Mutating a nanobody against a DUF7660 domain-containing protein

The starting design was a 125-residue nanobody (VHH) modelled against a mostly helical surface of a DUF7660 domain-containing protein from Bacteroidota.

Target sequence: MTRKEFIEFIKEFRNDLENNKSEWENQTLENFLEAMERYTEDIQGYYDNFDFKMNADEPSWENFMNILIGSSIYE

Starting nanobody: EVQLVESGGGVVQPGGSLRLSCAASGFLALYLVTSWVRQAPGKGPEWVSSIRGYSDNTLYADSVKGRFTISRDNSKNTLYLQMNSLRPEDTALYYCARDVGPGGDRGDPSGYDHSSQGTLVTVSS

The two are predicted to dock like this:
């Protein structure tokens, strides 16, 4: 995943918050950041469950994207 | 609101083909793992195939590799399962499900956060 692709994701992610807010579990900055902490702690389990061969300890644009998606919906 | 609506089930002879569709609403279907799951009569749920929306990474159960193909159309937010060389043991209720992360287990799809109602596939002569 490239920086340009991540920027395009962020544009779509922002549009989703604006247009589909009720689908987001975590709608405030406080709730989003709290969920981000928990999801980032847990995300290696997601990679392992689906055999993605990804390492959550290695920073990448794709890891950041997955963390942001999880933060919007993680309870 | 997230909705998953499947279609395309029916009755087919062994060796035949069917194509299942699962229409999803909302942004997250584009990026989240979406799976096909089947449940044969009298059995628990069985994971069939998954696709990761961003990279089109695909995964298949050993029992269907080479016969089934999962795909998606991002412009329609629609997931497909092309089933070829169907066998009587493929008879099941097929549904699509969204997986949201670490709480899920590919081997036990009963924990998915959203699923469709299912479409029946019957393979018999």
């Amino acid at each position: 995943m490239t920086r340009k692709e991540f920027i395009e994701f962020i544009k779509e992610f922002r549009n989703d918050l604006e247009n589909n807010k009720s689908e987001w579990e975590n709608q405030t900055l406080e709730n989003f950041l709290e969920a981000m902490e928990r999801y980032t702690e847990d995300i290696q389990g997601y990679y392992d469950n689906f055999d993605f061969k990804m390492n959550a300890d290695e920073p990448s644009w794709e890891n950041f994207m997955n963390i942001l998606i999880g933060s919007s919906i993680y309870e | 609101e997230v909705q998953l609506v499947e279609s395309g089930g029916g009755v087919v002879q062994p060796g035949g083909s069917l194509r299942l569709s699962c229409a999803a609403s909302g942004f997250l279907a584009l990026y989240l793992v979406t799976s096909w799951v089947r449940q044969a009569p009298g059995k628990g749920p069985e994971w069939v195939s998954s696709i990761r929306g961003y990279s089109d990474n695909t995964l298949y159960a050993d029992s269907v590799k080479g016969r089934f193909t999962i795909s998606r159309d991002n412009s329609k937010n629609t997931l497909y399962l092309q089933m070829n060389s169907l066998r009587p043991e493929d008879t099941a209720l097929y549904y699509c499900a969204r997986d949201v992360g670490p709480g899920g287990d590919r081997g036990d799809p009963s924990g998915y956060d959203h699923s469709s109602q299912g479409t029946l596939v019957t393979v018999s002569s």

Numbering runs sequentially along each chain, without an antibody scheme. On one side of the site, binder Phe27 and Tyr31 met target Phe9 and its neighbours, while binder Leu32 lay against target Ile69 and Ile73. On the other, binder Val33 sat among target Tyr46, Phe50 and Phe52, and Pro102 in the nanobody's CDR3 loop rested on target Tyr39, Asp42, Tyr46 and Tyr74.

All structures and effects described here came from computation, not from experiment. Each variant was built on and compared with the best design so far, the incumbent.

1. The first mutation was binder threonine 34 to isoleucine, at a position with no stable target contact. The variant ranked higher and became the incumbent. Ile34 made no lasting contact either, although binder Arg106 gained one with target Asn49. A more hydrophobic side chain may have steadied the nanobody next to its Val33, but the contacts did not establish a cause.

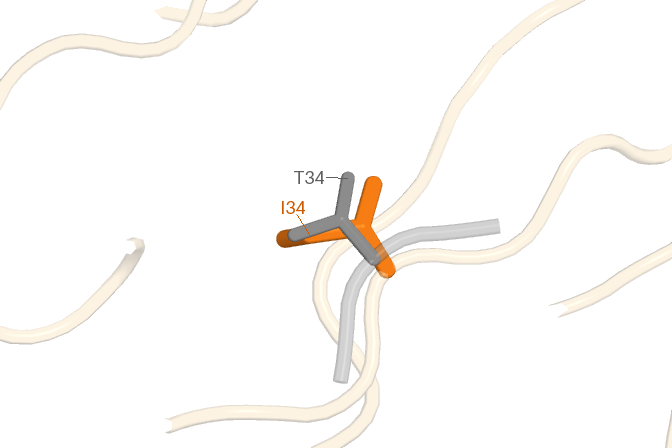
Threonine 34 to isoleucine, with the old side chain gray and the new one orange; target residues, blue in other close-ups, are too distant to appear. Only one of the repeated predictions is pictured each time, with dashes for its possible hydrogen bonds; the text counts only contacts that most of the models share.

2. Binder leucine 59, which touched target Phe50 and Asp51, was changed to isoleucine. Predicted binding was about the same, so leucine stayed. Ile59 kept only the Phe50 contact, and binder Tyr31 and Tyr54 lost their links to target Glu12 and Met1, respectively. Either aliphatic shape apparently served to cover the target's ring.

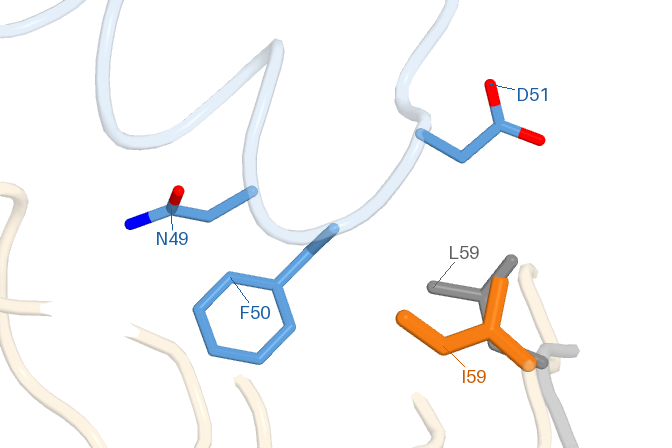
Leucine 59 to isoleucine, with target Asn49, Phe50 and Asp51.

3. Binder leucine 32 to tyrosine replaced a side chain resting on target Ile69. This was predicted to impair binding severely and was dropped. The variant could not be placed on the target with confidence, so its contacts were unknown. Plausibly, a large ring with a polar tip did not fit a hydrophobic spot that suited leucine.

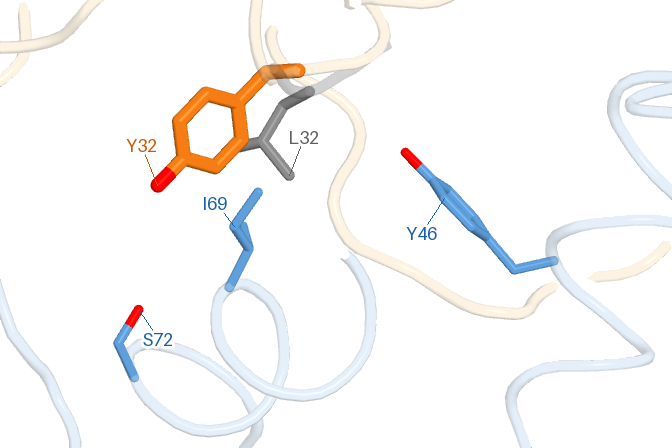
Leucine 32 to tyrosine, overlaid on the earlier design's pose, with target Tyr46, Ile69 and Ser72.

4. Binder phenylalanine 27, nestled against target Phe9, Glu12, Phe13 and Asp16, was mutated to histidine. The result was a poorer predicted binder. His27 touched target Asp16 and Trp24, and a backbone hydrogen bond between binder Asp99 and target Tyr46 disappeared. The smaller, more polar ring was probably a weaker partner for the target's two phenylalanines.

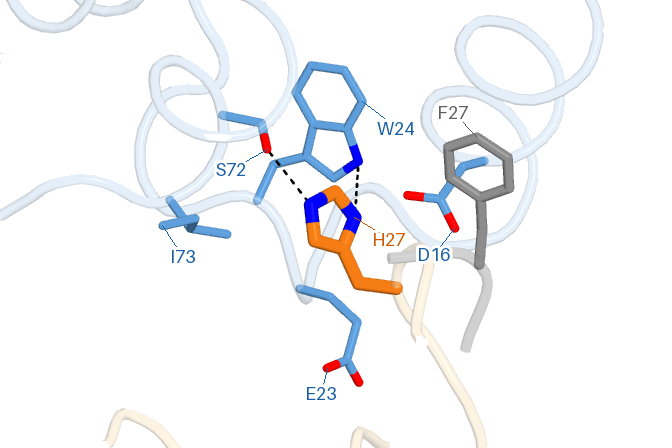
Phenylalanine 27 to histidine, with the old binder overlaid on the new pose, beside target Asp16, Glu23, Trp24, Ser72 and Ile73.

5. Binder phenylalanine 27 to tyrosine added a hydroxyl to the ring that met target Phe9, Glu12, Phe13 and Asp16. It ranked lower, and phenylalanine was retained. Tyr27 still touched the two acidic residues but, like histidine, lost both aromatic partners. Together these variants suggested that the patch preferred an entirely nonpolar ring.

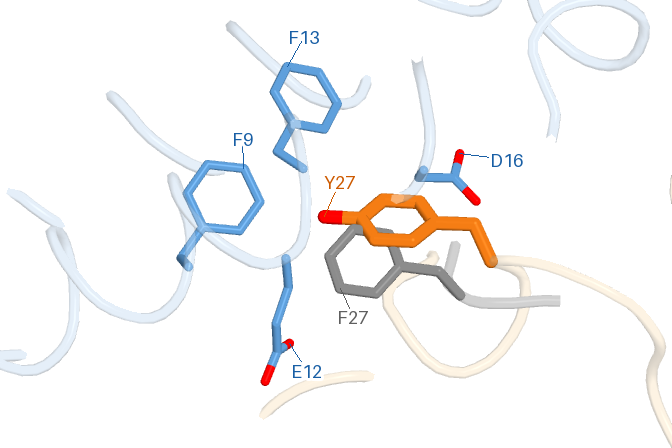
Phenylalanine 27 to tyrosine, with target Phe9, Glu12, Phe13 and Asp16.

6. Binder leucine 30, which had no consistent target partner, was changed to glutamine. The mutation was predicted to be tolerated, without a gain, and was not kept. Gln30 hydrogen-bonded to target Glu12, and binder Gly26 and Leu28 picked up contacts. However, the binder's N-terminus lost its hydrogen bonds to target Glu23, and binder Phe27 left target Phe9. The gains and losses seemed to cancel.

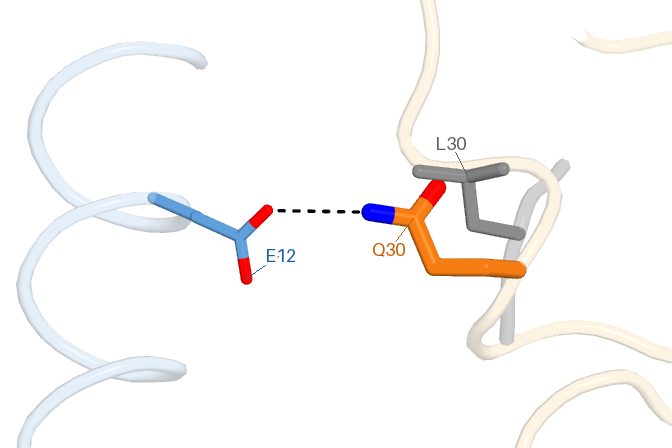
Leucine 30 to glutamine, with target Glu12.

7. Binder valine 33 to serine altered a residue that touched target Tyr46, Phe50 and Phe52 and made a backbone hydrogen bond to that tyrosine. It was expected to reduce affinity, so valine remained. Ser33 lost the Phe52 contact and the hydrogen bond, and binder Asp99 also lost its bond to target Tyr46. Serine was likely too small and polar to fill this aromatic cluster.

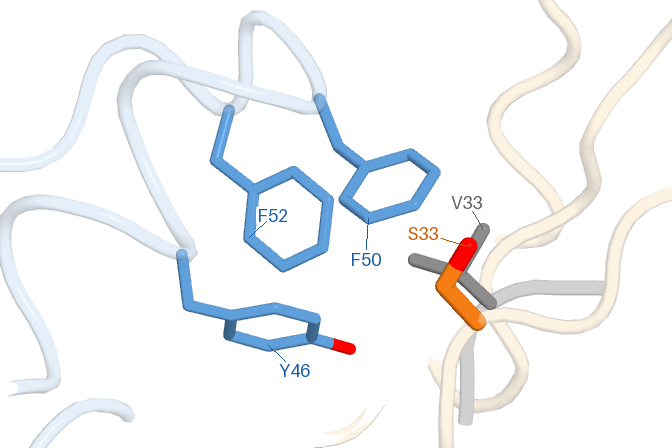
Valine 33 to serine, among target Tyr46, Phe50 and Phe52.

8. Binder arginine 52, which lay against target Phe52 and formed a salt bridge with target Glu62, was mutated to phenylalanine. The variant ranked lower and was set aside. The new ring reached target Tyr46, Tyr47, Phe52, Met54 and Asn66, but the salt bridge was gone, and binder Phe27 and Tyr31 lost contacts. Broader packing, even with a few gains elsewhere, apparently did not repay those losses.

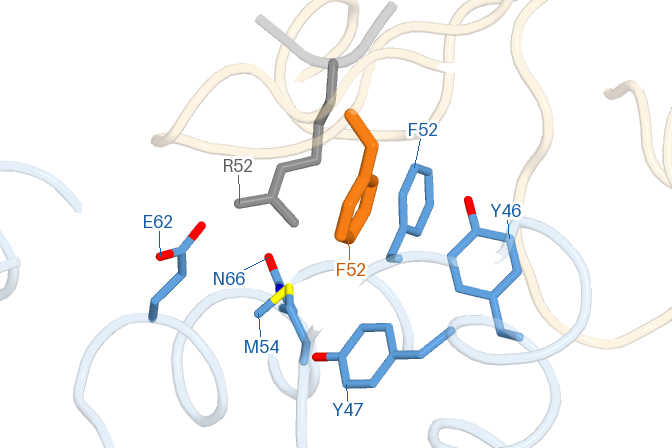
Arginine 52 to phenylalanine, with target Tyr46, Tyr47, Phe52, Met54, Glu62 and Asn66.

9. Binder serine 35 to isoleucine enlarged a residue that only grazed target Phe50. The mutation was predicted to be damaging and was discarded. Ile35 made fuller contact with that ring and binder Asp99 gained contacts with target Tyr46, but the binder's first two residues came away from target Glu23. The added bulk may have shifted how the nanobody sat.

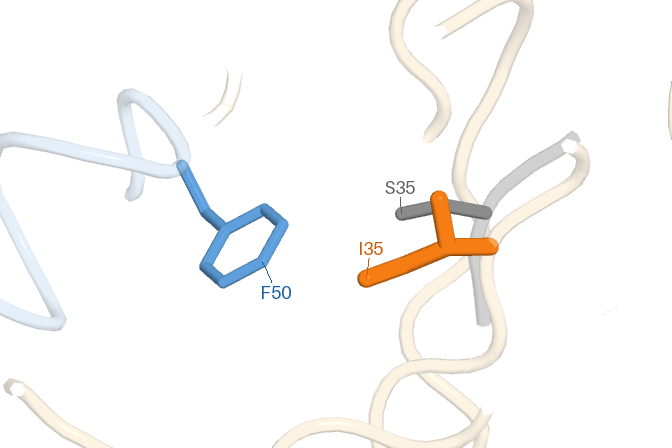
Serine 35 to isoleucine, beside target Phe50.

10. Binder tyrosine 112, with no persistent target contact, was changed to phenylalanine. The ranking was essentially unchanged, and the incumbent stood. Phe112 also stayed clear of the target, and binder Glu1 lost a backbone hydrogen bond to target Glu23. The hydroxyl appeared to matter little.

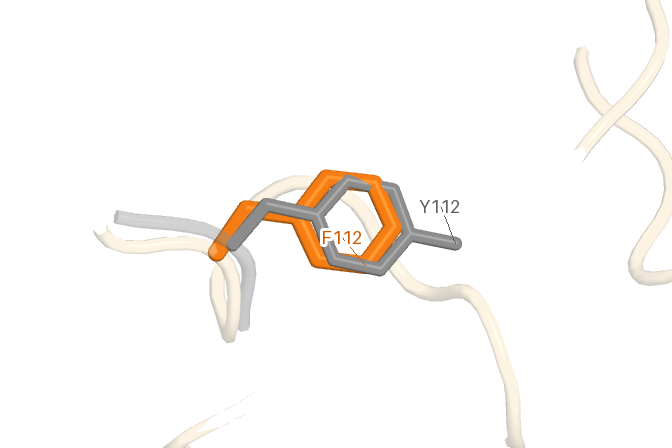
Tyrosine 112 to phenylalanine, with no target residue near enough to draw.

11. Binder asparagine 57 to histidine changed a residue in marginal contact with target Asp51 and Phe52. This was predicted to improve binding, and it joined Ile34 in the incumbent. His57 hydrogen-bonded to the backbone of target Phe50 and Asp51 and leaned on target Phe52. Binder Arg52 also gained a hydrogen bond to target Asn66, while a few contacts elsewhere lapsed. Histidine probably suited this target loop by offering both polar nitrogens and a flat packing face.

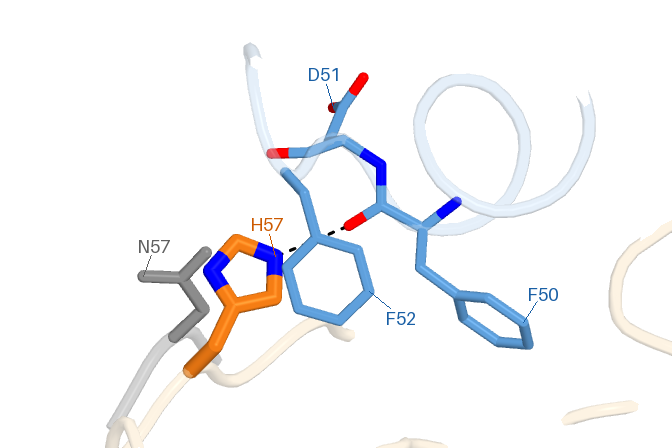
Asparagine 57 to histidine, with target Phe50, Asp51 and Phe52.

12. Binder arginine 52, now engaging target Phe52, Glu62 and Asn66, was mutated to lysine. The variant was a poorer predicted binder, so arginine stayed. Lys52 preserved the packing and the salt bridge but not the hydrogen bond to target Asn66. Taken with the phenylalanine variant, this suggested that the site favored arginine's combination of charge, reach and multiple hydrogen-bond donors.

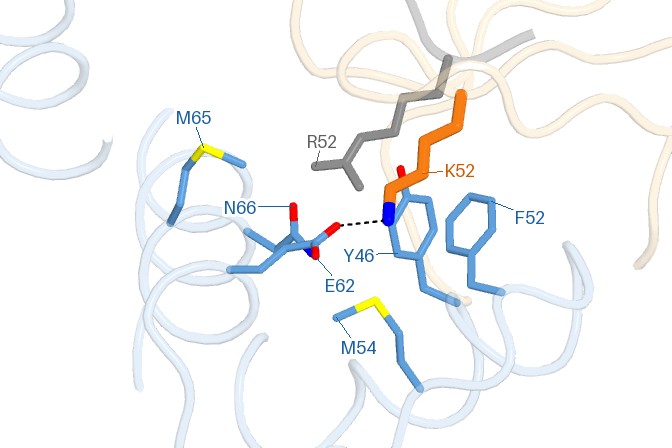
Arginine 52 to lysine, with target Tyr46, Phe52, Met54, Glu62, Met65 and Asn66.

13. Binder serine 55, which lightly brushed target Phe52, was changed to aspartate. The mutation was expected to enhance affinity and was carried forward with Ile34 and His57. The contacts did not explain this: Asp55 sat near the like charge of target Glu62, and binder His57 lost its hydrogen bond to the backbone of target Asp51.

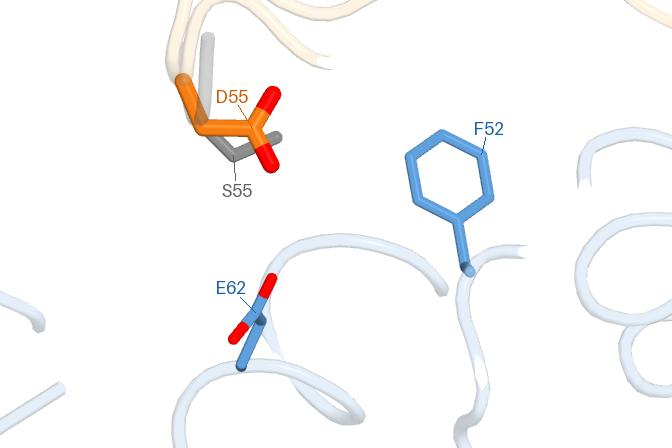
Serine 55 to aspartate, with target Phe52 and Glu62.

14. Binder valine 33 to phenylalanine put a ring where valine met target Tyr46, Phe50 and Phe52. It ranked far lower and was rejected. Phe33 touched the same residues, but binder Leu32, Ser50 and Val100 lost contact with target Ile69, Phe50 and Ile73, respectively. The ring probably propped the surfaces apart. Since serine had also ranked lower, this position seemed to need a compact hydrophobic residue.

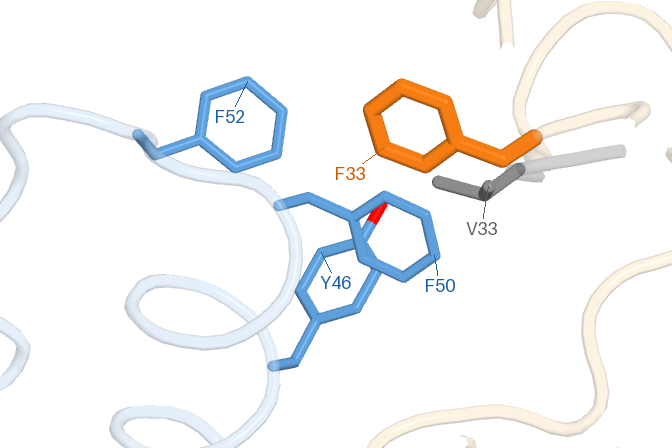
Valine 33 to phenylalanine, among target Tyr46, Phe50 and Phe52.

15. Binder glycine 107, which lacked a regular target contact, was mutated to tyrosine. The predicted effect was neutral, and glycine was kept. Tyr107 found no stable partner, although binder Pro102 gained a contact with target Ile43. The added ring presumably lay outside the interface.

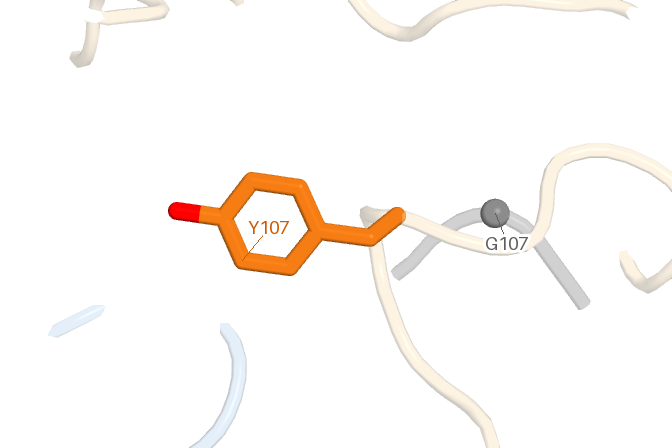
Glycine 107 to tyrosine, with no target residue within drawing range.

16. Binder glycine 101 to aspartate placed a charge at a position that just skimmed target Tyr74. The variant ranked about level with the incumbent and was not adopted. Asp101 made no lasting target contact. Elsewhere, gains such as binder Leu32 meeting target Ile73 may have offset losses such as binder Leu59 leaving target Asp51.

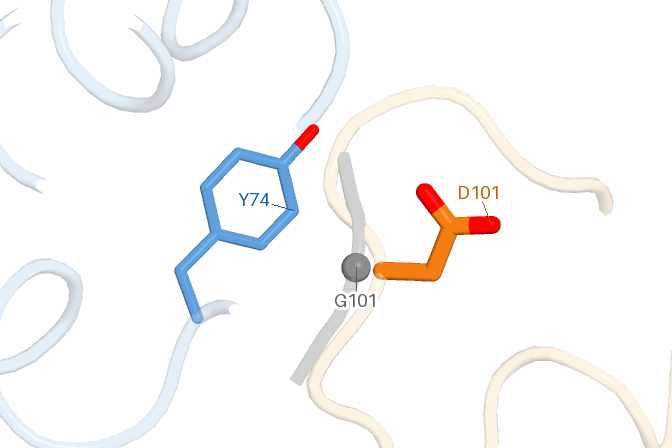
Glycine 101 to aspartate, with target Tyr74.

The best design overall was variant 13, combining threonine 34 to isoleucine, asparagine 57 to histidine and serine 55 to aspartate. It ranked far higher than the starting design, although its interface was predicted with only moderate confidence.

Final nanobody: EVQLVESGGGVVQPGGSLRLSCAASGFLALYLVISWVRQAPGKGPEWVSSIRGYDDHTLYADSVKGRFTISRDNSKNTLYLQMNSLRPEDTALYYCARDVGPGGDRGDPSGYDHSSQGTLVTVSS

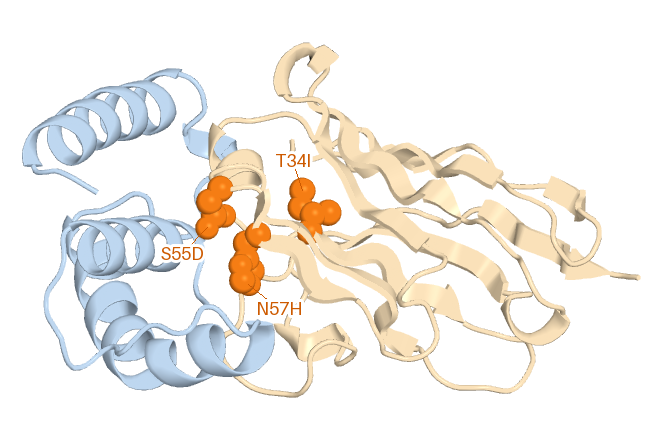
The whole final complex, with the target pale blue, the binder pale orange and the side chains that differ from the start as orange spheres.

For this target, the predictions favored closely fitted hydrophobic residues at the heart of the interface. These were binder Phe27 against target Phe9 and Phe13, binder Leu32 on target Ile69, and a compact binder Val33 among target Tyr46, Phe50 and Phe52. Binder Tyr31 and Pro102 also packed broadly, but were never varied.

Among polar residues, the predictions favored arginine at binder position 52, bridging target Glu62 and Asn66, and histidine at binder position 57, bonding to the backbone of the target's Phe50 loop. Binder Ile34 and Asp55 were also predicted to be advantageous, though for unclear reasons.

The predictions argued against polar rings at binder position 27, tyrosine at 32, serine or phenylalanine at 33, isoleucine at 35, and lysine or phenylalanine at 52. The mutations tried at binder positions 30, 59, 101, 107 and 112 made little predicted difference. New contacts at a mutated residue were an unreliable guide on their own, since they often came with losses elsewhere in the modelled interface.